# Reading a minibinder interface, substitution by substitution

The target, a DUF3168 domain-containing protein from Nitratidesulfovibrio: MSGVDFEQVMQAALAADAGVAGIVSRRIFPLSAPKGAPLPFITYQRVSGAPEAVLDGDAPCERISIQIDAWAKTYAEAKRLAKAVRGVMTGAEFAAELDEDRDLSDEEARVCRVSMDFIVWA

The starting minibinder, 67 residues long: SREERELRRAIERYAERYAERRRRAGGGPLDQVDTAIATNLAFAREALAEGDYEMVRDYLMQLAELL

In silico complex, binder last:
Amino acid sequence: MSGVDFEQVMQAALAADAGVAGIVSRRIFPLSAPKGAPLPFITYQRVSGAPEAVLDGDAPCERISIQIDAWAKTYAEAKRLAKAVRGVMTGAEFAAELDEDRDLSDEEARVCRVSMDFIVWA
Amino acid sequence: SREERELRRAIERYAERYAERRRRAGGGPLDQVDTAIATNLAFAREALAEGDYEMVRDYLMQLAELL
């Protein structure tokens, strides 16, 4: 799974998860959310610089580094959304490793954000 | 419905602009913006097929920002 296919599969999986969808509905966007989009929502972006994977079996796998941000009006809600996202990403489909997370505020938007960096081998 | 047709037409207009962008790039590898455009188009189409017109408009707004 490579190129744009990973992002689309990931976004579809997040949107299909009841825990995530119960919080954001379908509000999951690459890079940035539309102006005025109601909180909560998710944004994500692939982080560049992934090293080439070693051959294991028939084909190389790709190391994907992806940042997923959980945005909400309150810290508790942002943390709850982030937990749901982690559940999907670290589960059986992606087996992602959570590399780092950061609790941030966006003073211009007066919103809470939990930013998570995942490593996925695809 | 009229709303469905208008939204479908808008999606197609952005798809045409994306194809033009790809042609100007000479078919090179997708960058992060290309990936975002392609993804927003894909999920706009899915939302339209499901009748979620509010979500279609959200994706169209992002396409307008990217294109």

The target's site includes a helix bearing Val4, Glu7, Gln8 and Gln11, a stretch from Arg26 to Lys35, and strand residues Tyr44 to Arg46. The binder meets it with helices 2 and 3. All structures and outcomes here are computed rather than measured, so experiments might disagree.

Each variant is built on, and compared with, the best design so far, called the template. Substitutions are always in the binder and carry forward only when a variant becomes the template.

## Helix 2 across the target's Pro30

Q: What do aspartate in place of Ala36, leucine in place of Phe43 and tyrosine in place of Asp58 do to affinity?

A: They sharply reduce predicted affinity, leaving no reliable pose. In the template, Ala36 rests on the target's Pro30 and Leu31, Phe43 on its Gln8, Gln11 and Ala12, and Asp58 on its Phe29 and Pro34. Burying a charge at 36 could be costly, but no substitution is isolated.

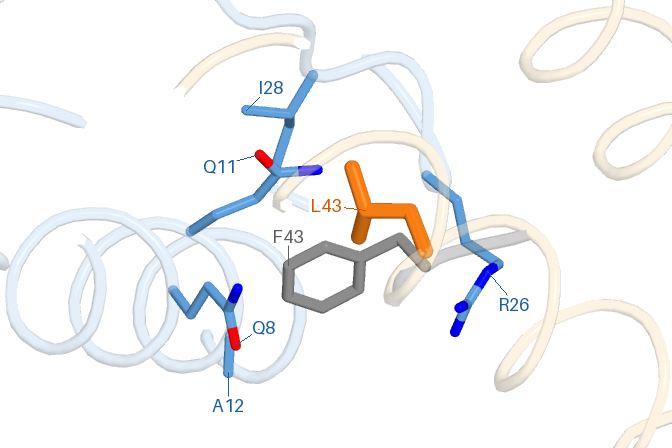
Leucine in place of Phe43, laid onto the template's pose near the target's Gln8, Gln11 and Ala12, with the old side chain gray, the new orange and target residues blue. Dashes in these pictures mark polar contacts in a single prediction; a bond that most other predictions lack is treated as absent in the text.

Q: Is the version with methionine in place of Phe43 and phenylalanine in place of Met61 a better binder?

A: No, it is predicted to be far poorer, and its placement is uncertain. Position 43 gives up a flat ring, while 61, which lay against the target's Pro34, gains one. Either could be responsible.

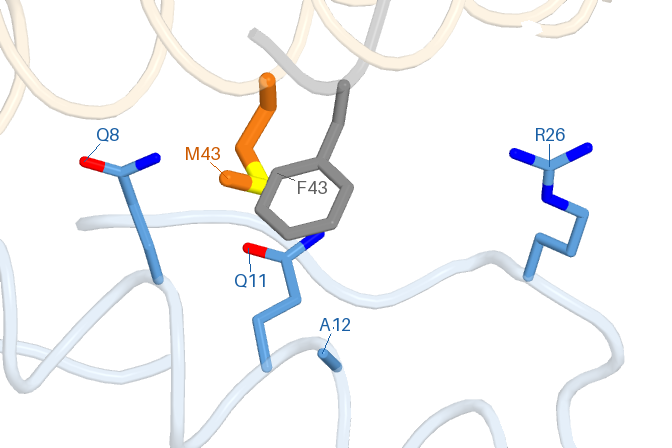
Methionine in place of Phe43, with the target's Gln8, Gln11 and Ala12.

Q: Which way do glutamate in place of Gln32, isoleucine in place of Thr39 and leucine in place of Ala47 push binding?

A: Downward in the model, with no dependable pose. Gln32 hydrogen-bonds to the backbone of the target's Arg46, and glutamate lacks its amide donor. Thr39 contacts the target's Gln8 and Pro30, and Ala47 grazes its Arg26. The effects cannot be separated.

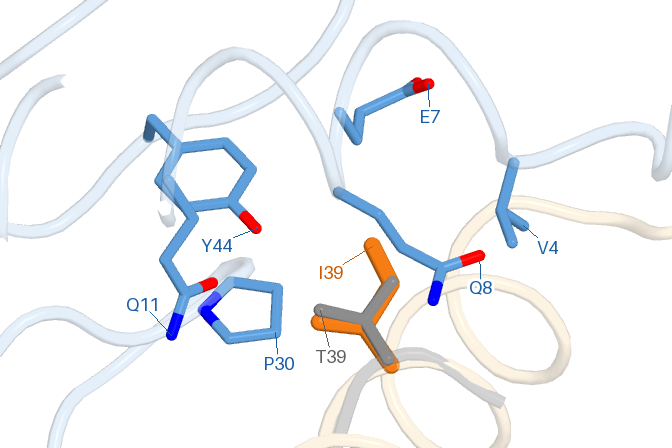
Isoleucine in place of Thr39, with the target's Val4, Gln8 and Pro30.

Q: What does glutamate in place of Asn40 do to affinity?

A: Predicted affinity falls steeply, and the docking becomes doubtful. Asn40 sits against the target's Pro30, so a longer, charged side chain probably fits poorly beside that nonpolar ring.

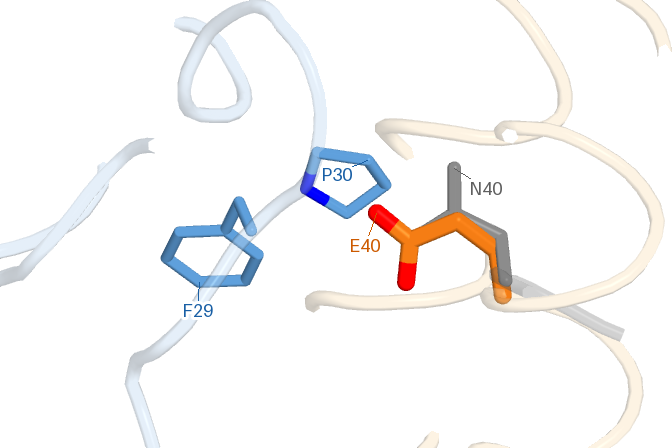
Glutamate in place of Asn40, with the target's Phe29 and Pro30.

## Beside the target's Arg26

Q: Does methionine in place of Ala47 make a better binder?

A: Yes, a far better one by prediction, and it becomes the template. Where alanine hardly reaches the target's Arg26, methionine lies against it, plausibly because a long, flexible side chain suits arginine's hydrocarbon stem. The gain comes although binder Met55 leaves the target's Arg27 and binder Tyr59 loses its hydrogen bond to the Arg26 backbone.

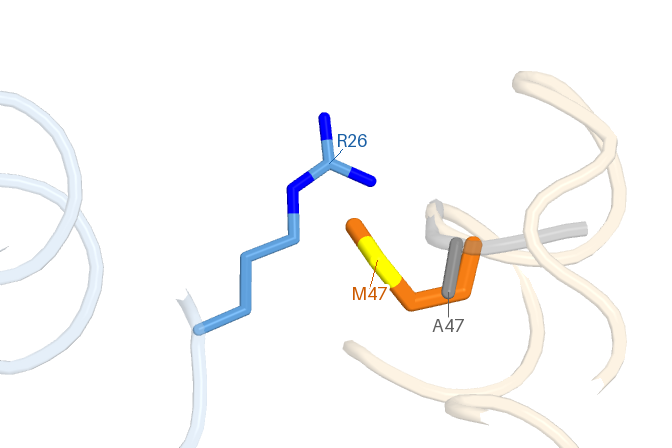
Methionine in place of Ala47, with the target's Arg26.

## Facing the target's Gln11 and Ser32

Q: In which direction do glutamine in place of Phe43 and histidine in place of Gln62 move binding?

A: Far downward, the model predicts, with no settled pose. The substitutions remove the ring covering the target's Gln8, Gln11 and Ala12, and alter the side chain that hydrogen-bonds to its Ser32.

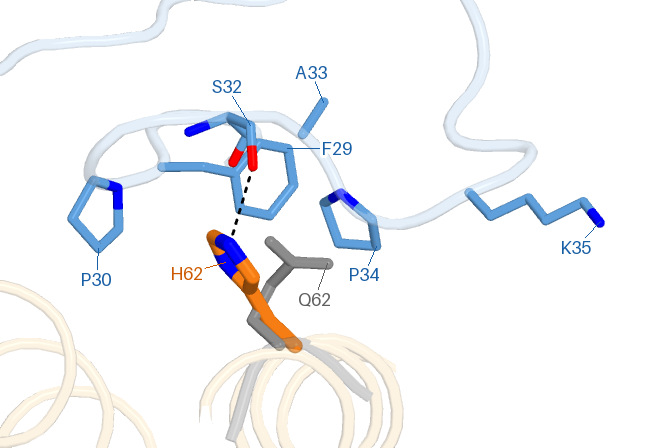
Histidine in place of Gln62, with the target's Ser32, Ala33 and Pro34.

Q: What does glutamine in place of Phe43 do alone?

A: It greatly reduces expected affinity, again without a trustworthy pose. This template apparently relies on the ring's nonpolar packing against the target's helix.

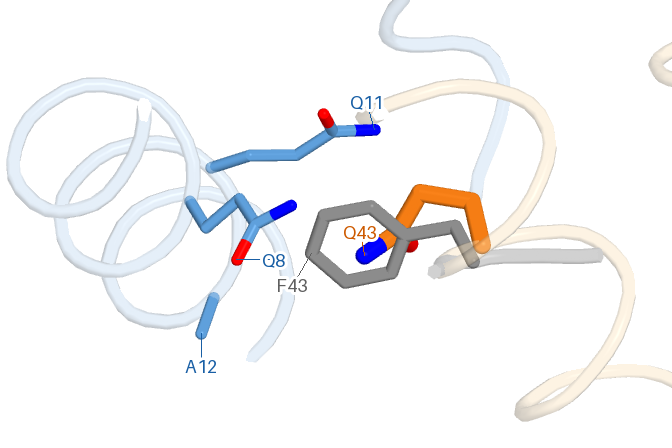
Glutamine in place of Phe43, with the target's Gln8, Gln11 and Ala12.

Q: Do leucine in place of Thr39, glutamine in place of Phe43 and histidine in place of Gln62 together make a better binder?

A: Yes, predicted binding improves, and all three enter the template. Leu39 keeps threonine's contacts with the target's Gln8 and Pro30 and adds Val4, Glu7 and Tyr44. Gln43 touches only the target's Gln11, while His62 preserves the hydrogen bonding to Ser32. Binder Glu65 now engages the target's Pro34 and Lys35.

The same variant without Leu39 fares badly, so leucine makes the difference here. Its wider nonpolar packing probably compensates for the missing ring.

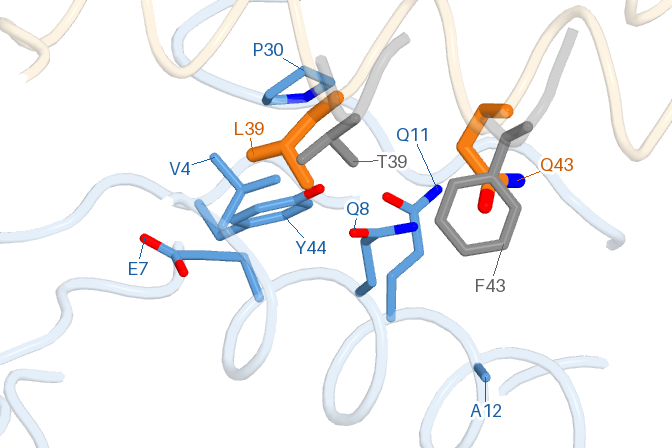
Leucine in place of Thr39 and glutamine in place of Phe43, with the target's Val4, Glu7, Gln8, Gln11, Pro30 and Tyr44.

## Around the target's Pro34 and Leu31

Q: Where do isoleucine in place of Thr35 and aspartate in place of Glu65 send binding?

A: Steeply downward, as modelled. Ile35 meets the target's Val4 just as threonine does. Glu65 packs against the target's Pro34 and Lys35 and hydrogen-bonds to the Lys35 backbone, whereas the shorter aspartate only brushes them. Binder Gln32 also slips off the target's Leu31. Lost reach at 65 is a plausible, unproven cause.

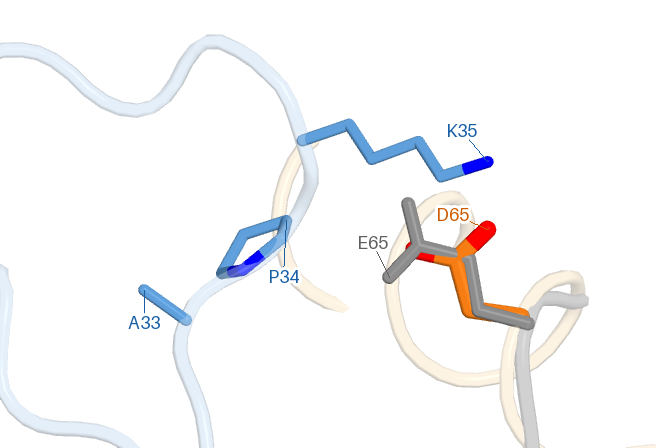
Aspartate in place of Glu65, with the target's Pro34 and Lys35.

Q: How does alanine in place of Met61 affect affinity?

A: It leaves predicted affinity about the same, so the template keeps methionine. Alanine gives up the contact with the target's Pro34, suggesting that this contact contributes little.

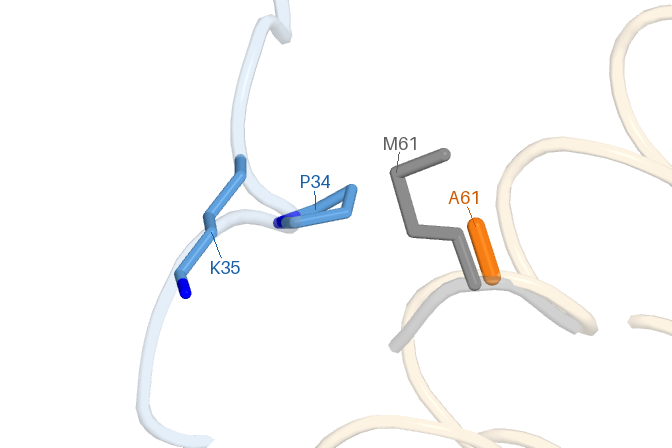
Alanine in place of Met61, with the target's Pro34 and Lys35.

Q: Is the binder better with tyrosine in place of Ala36 and methionine in place of Glu65?

A: No, it is expected to be much poorer and cannot be placed reliably. Tyrosine may crowd the target's Pro30 and Leu31, and methionine cannot reproduce glutamate's hydrogen bond to its Lys35 backbone.

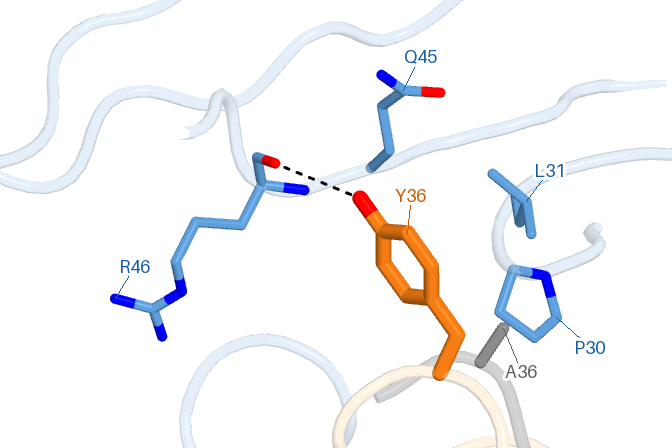
Tyrosine in place of Ala36, with the target's Pro30 and Leu31.

## The target's Phe29 and the edges of the site

Q: Which way do serine in place of Asn40 and isoleucine in place of Met55 push binding?

A: Downward, by prediction. Serine largely withdraws from the target's Pro30, while isoleucine keeps methionine's contacts with its Arg26 and Phe29 and adds Arg27. Binder His62 trades a hydrogen bond with the target's Ser32 side chain for one with the Pro30 backbone. Thinner packing at 40 may contribute.

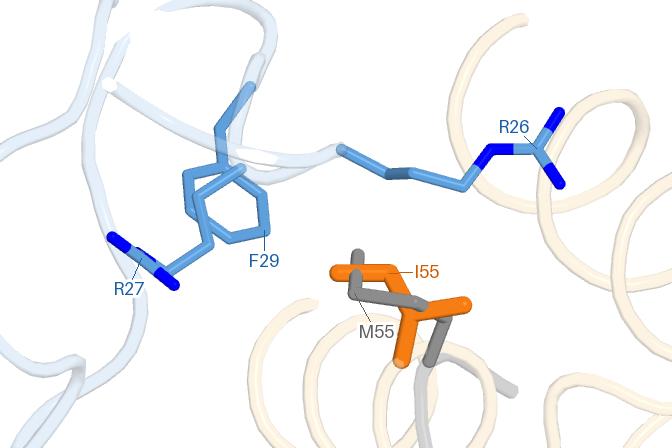
Isoleucine in place of Met55, with the target's Arg26, Arg27 and Phe29.

Q: What do serine in place of Tyr59 and tryptophan in place of Glu65 do to affinity?

A: They cut computed affinity heavily, and no convincing pose emerges. Tyr59 lies on the target's Phe29 and hydrogen-bonds to its Gln11 and Ile28 backbone, a span serine is unlikely to cover. Tryptophan also replaces the acid beside the target's Lys35 with a bulky ring.

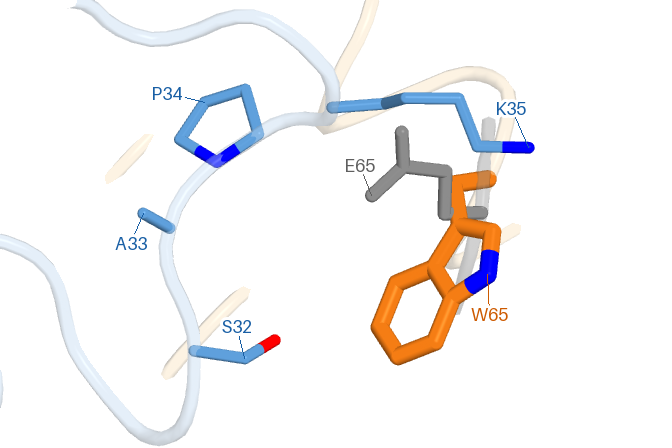
Tryptophan in place of Glu65, with the target's Pro34 and Lys35.

Q: Do serine in place of Gln32, aspartate in place of Glu65 and methionine in place of Leu66 give a better binder?

A: No, the prediction is far poorer, with an uncertain pose. Gln32 hydrogen-bonds to the target's Gln45 and Arg46 backbone, while Leu66 only skims its Leu31. Shortening the side chains at 32 and 65 may put their partners out of reach.

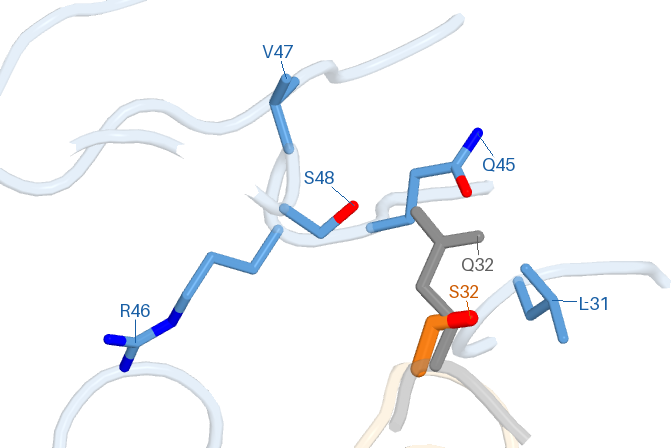
Serine in place of Gln32, with the target's Leu31, Gln45 and Arg46.

Q: In which direction do phenylalanine in place of Tyr18 and serine in place of Asp58 move binding?

A: Upward in the model, and both join the template. Position 18, in helix 1, has no lasting target contact either way, and serine touches the target's Phe29 as aspartate does. The contacts do not explain the gain.

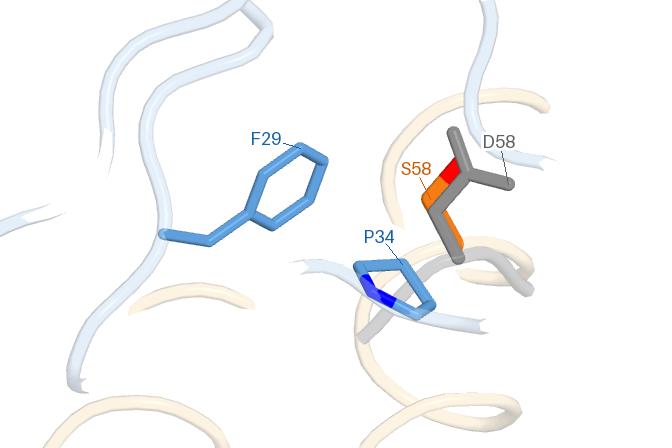
Serine in place of Asp58, with the target's Phe29 and Pro34.

Q: What happens to affinity with alanine in place of Gln43, phenylalanine in place of Tyr59 and phenylalanine in place of Glu65?

A: It is predicted to drop sharply, with no secure pose. These substitutions strip polar groups facing the target's Gln11, Ile28 and Lys35. Lost hydrogen bonds are a reasonable suspect, though none is tested alone.

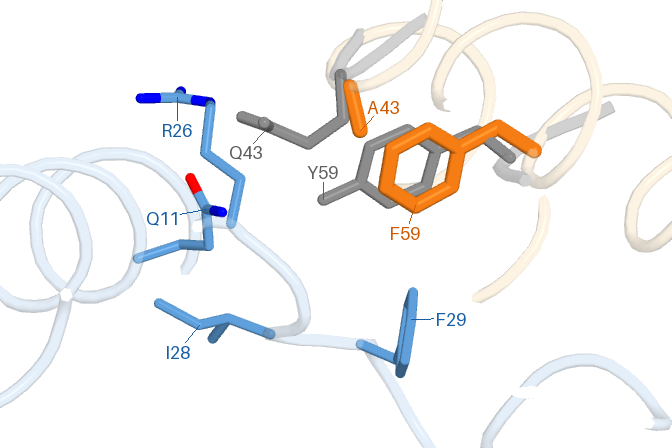
Phenylalanine in place of Tyr59 and alanine in place of Gln43, with the target's Gln11, Ile28 and Phe29.

Q: Is the version with phenylalanine in place of Ala36 and tyrosine in place of Asp52 a better binder?

A: No, it is modelled as far poorer, and its position is unresolved. A ring may not fit against the target's Pro30 and Leu31, and replacing Asp52, in a binder loop, removes a salt bridge to the target's Arg26.

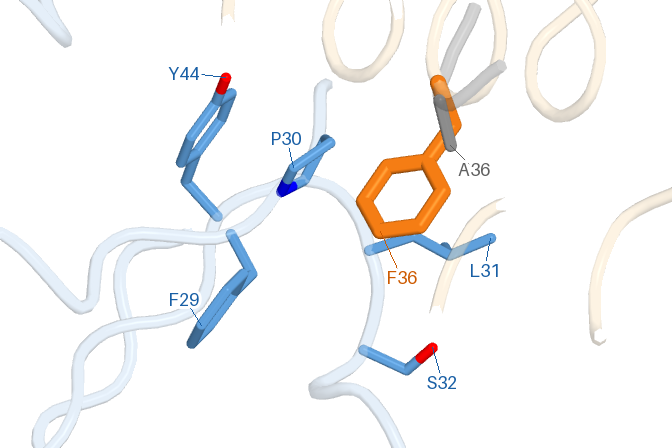
Phenylalanine in place of Ala36, laid onto the template's pose near the target's Pro30 and Leu31.

## What this target wants

The best design overall carries Phe18, Leu39, Gln43, Met47, Ser58 and His62. It is predicted to bind far better than the start, with a confidently modelled interface.

Its sequence: SREERELRRAIERYAERFAERRRRAGGGPLDQVDTAIALNLAQAREMLAEGDYEMVRSYLMHLAELL

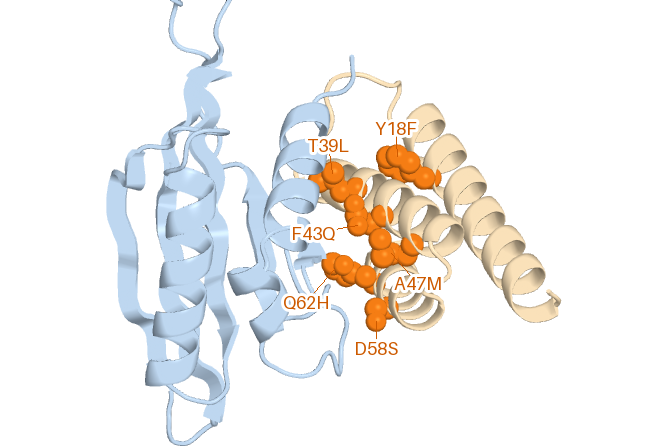
The final complex, with the target pale blue, the binder pale orange and side chains that differ from the start as orange spheres.

The predictions most clearly favor methionine at binder position 47, against the target's Arg26, and leucine at 39, among its Val4, Glu7, Pro30 and Tyr44. They favor neutral asparagine over glutamate at 40, and disfavor giving up binder Phe43 for glutamine unless Leu39 is present. Met61 appears dispensable.

Evidence from combined substitutions is less certain. It favors a small residue at binder position 36, and hydrogen-bonding side chains with enough reach: Gln32 for the target's Gln45 and Arg46, Tyr59 for its Gln11 and Ile28, and Glu65 for its Lys35. Glutamine or histidine at 62 can serve the target's Ser32, and binder Glu50 and Asp52 pair with its Arg26. The predictions argue against bulk or charge beside the target's Pro30, and against shortening or stripping the binder's polar anchors.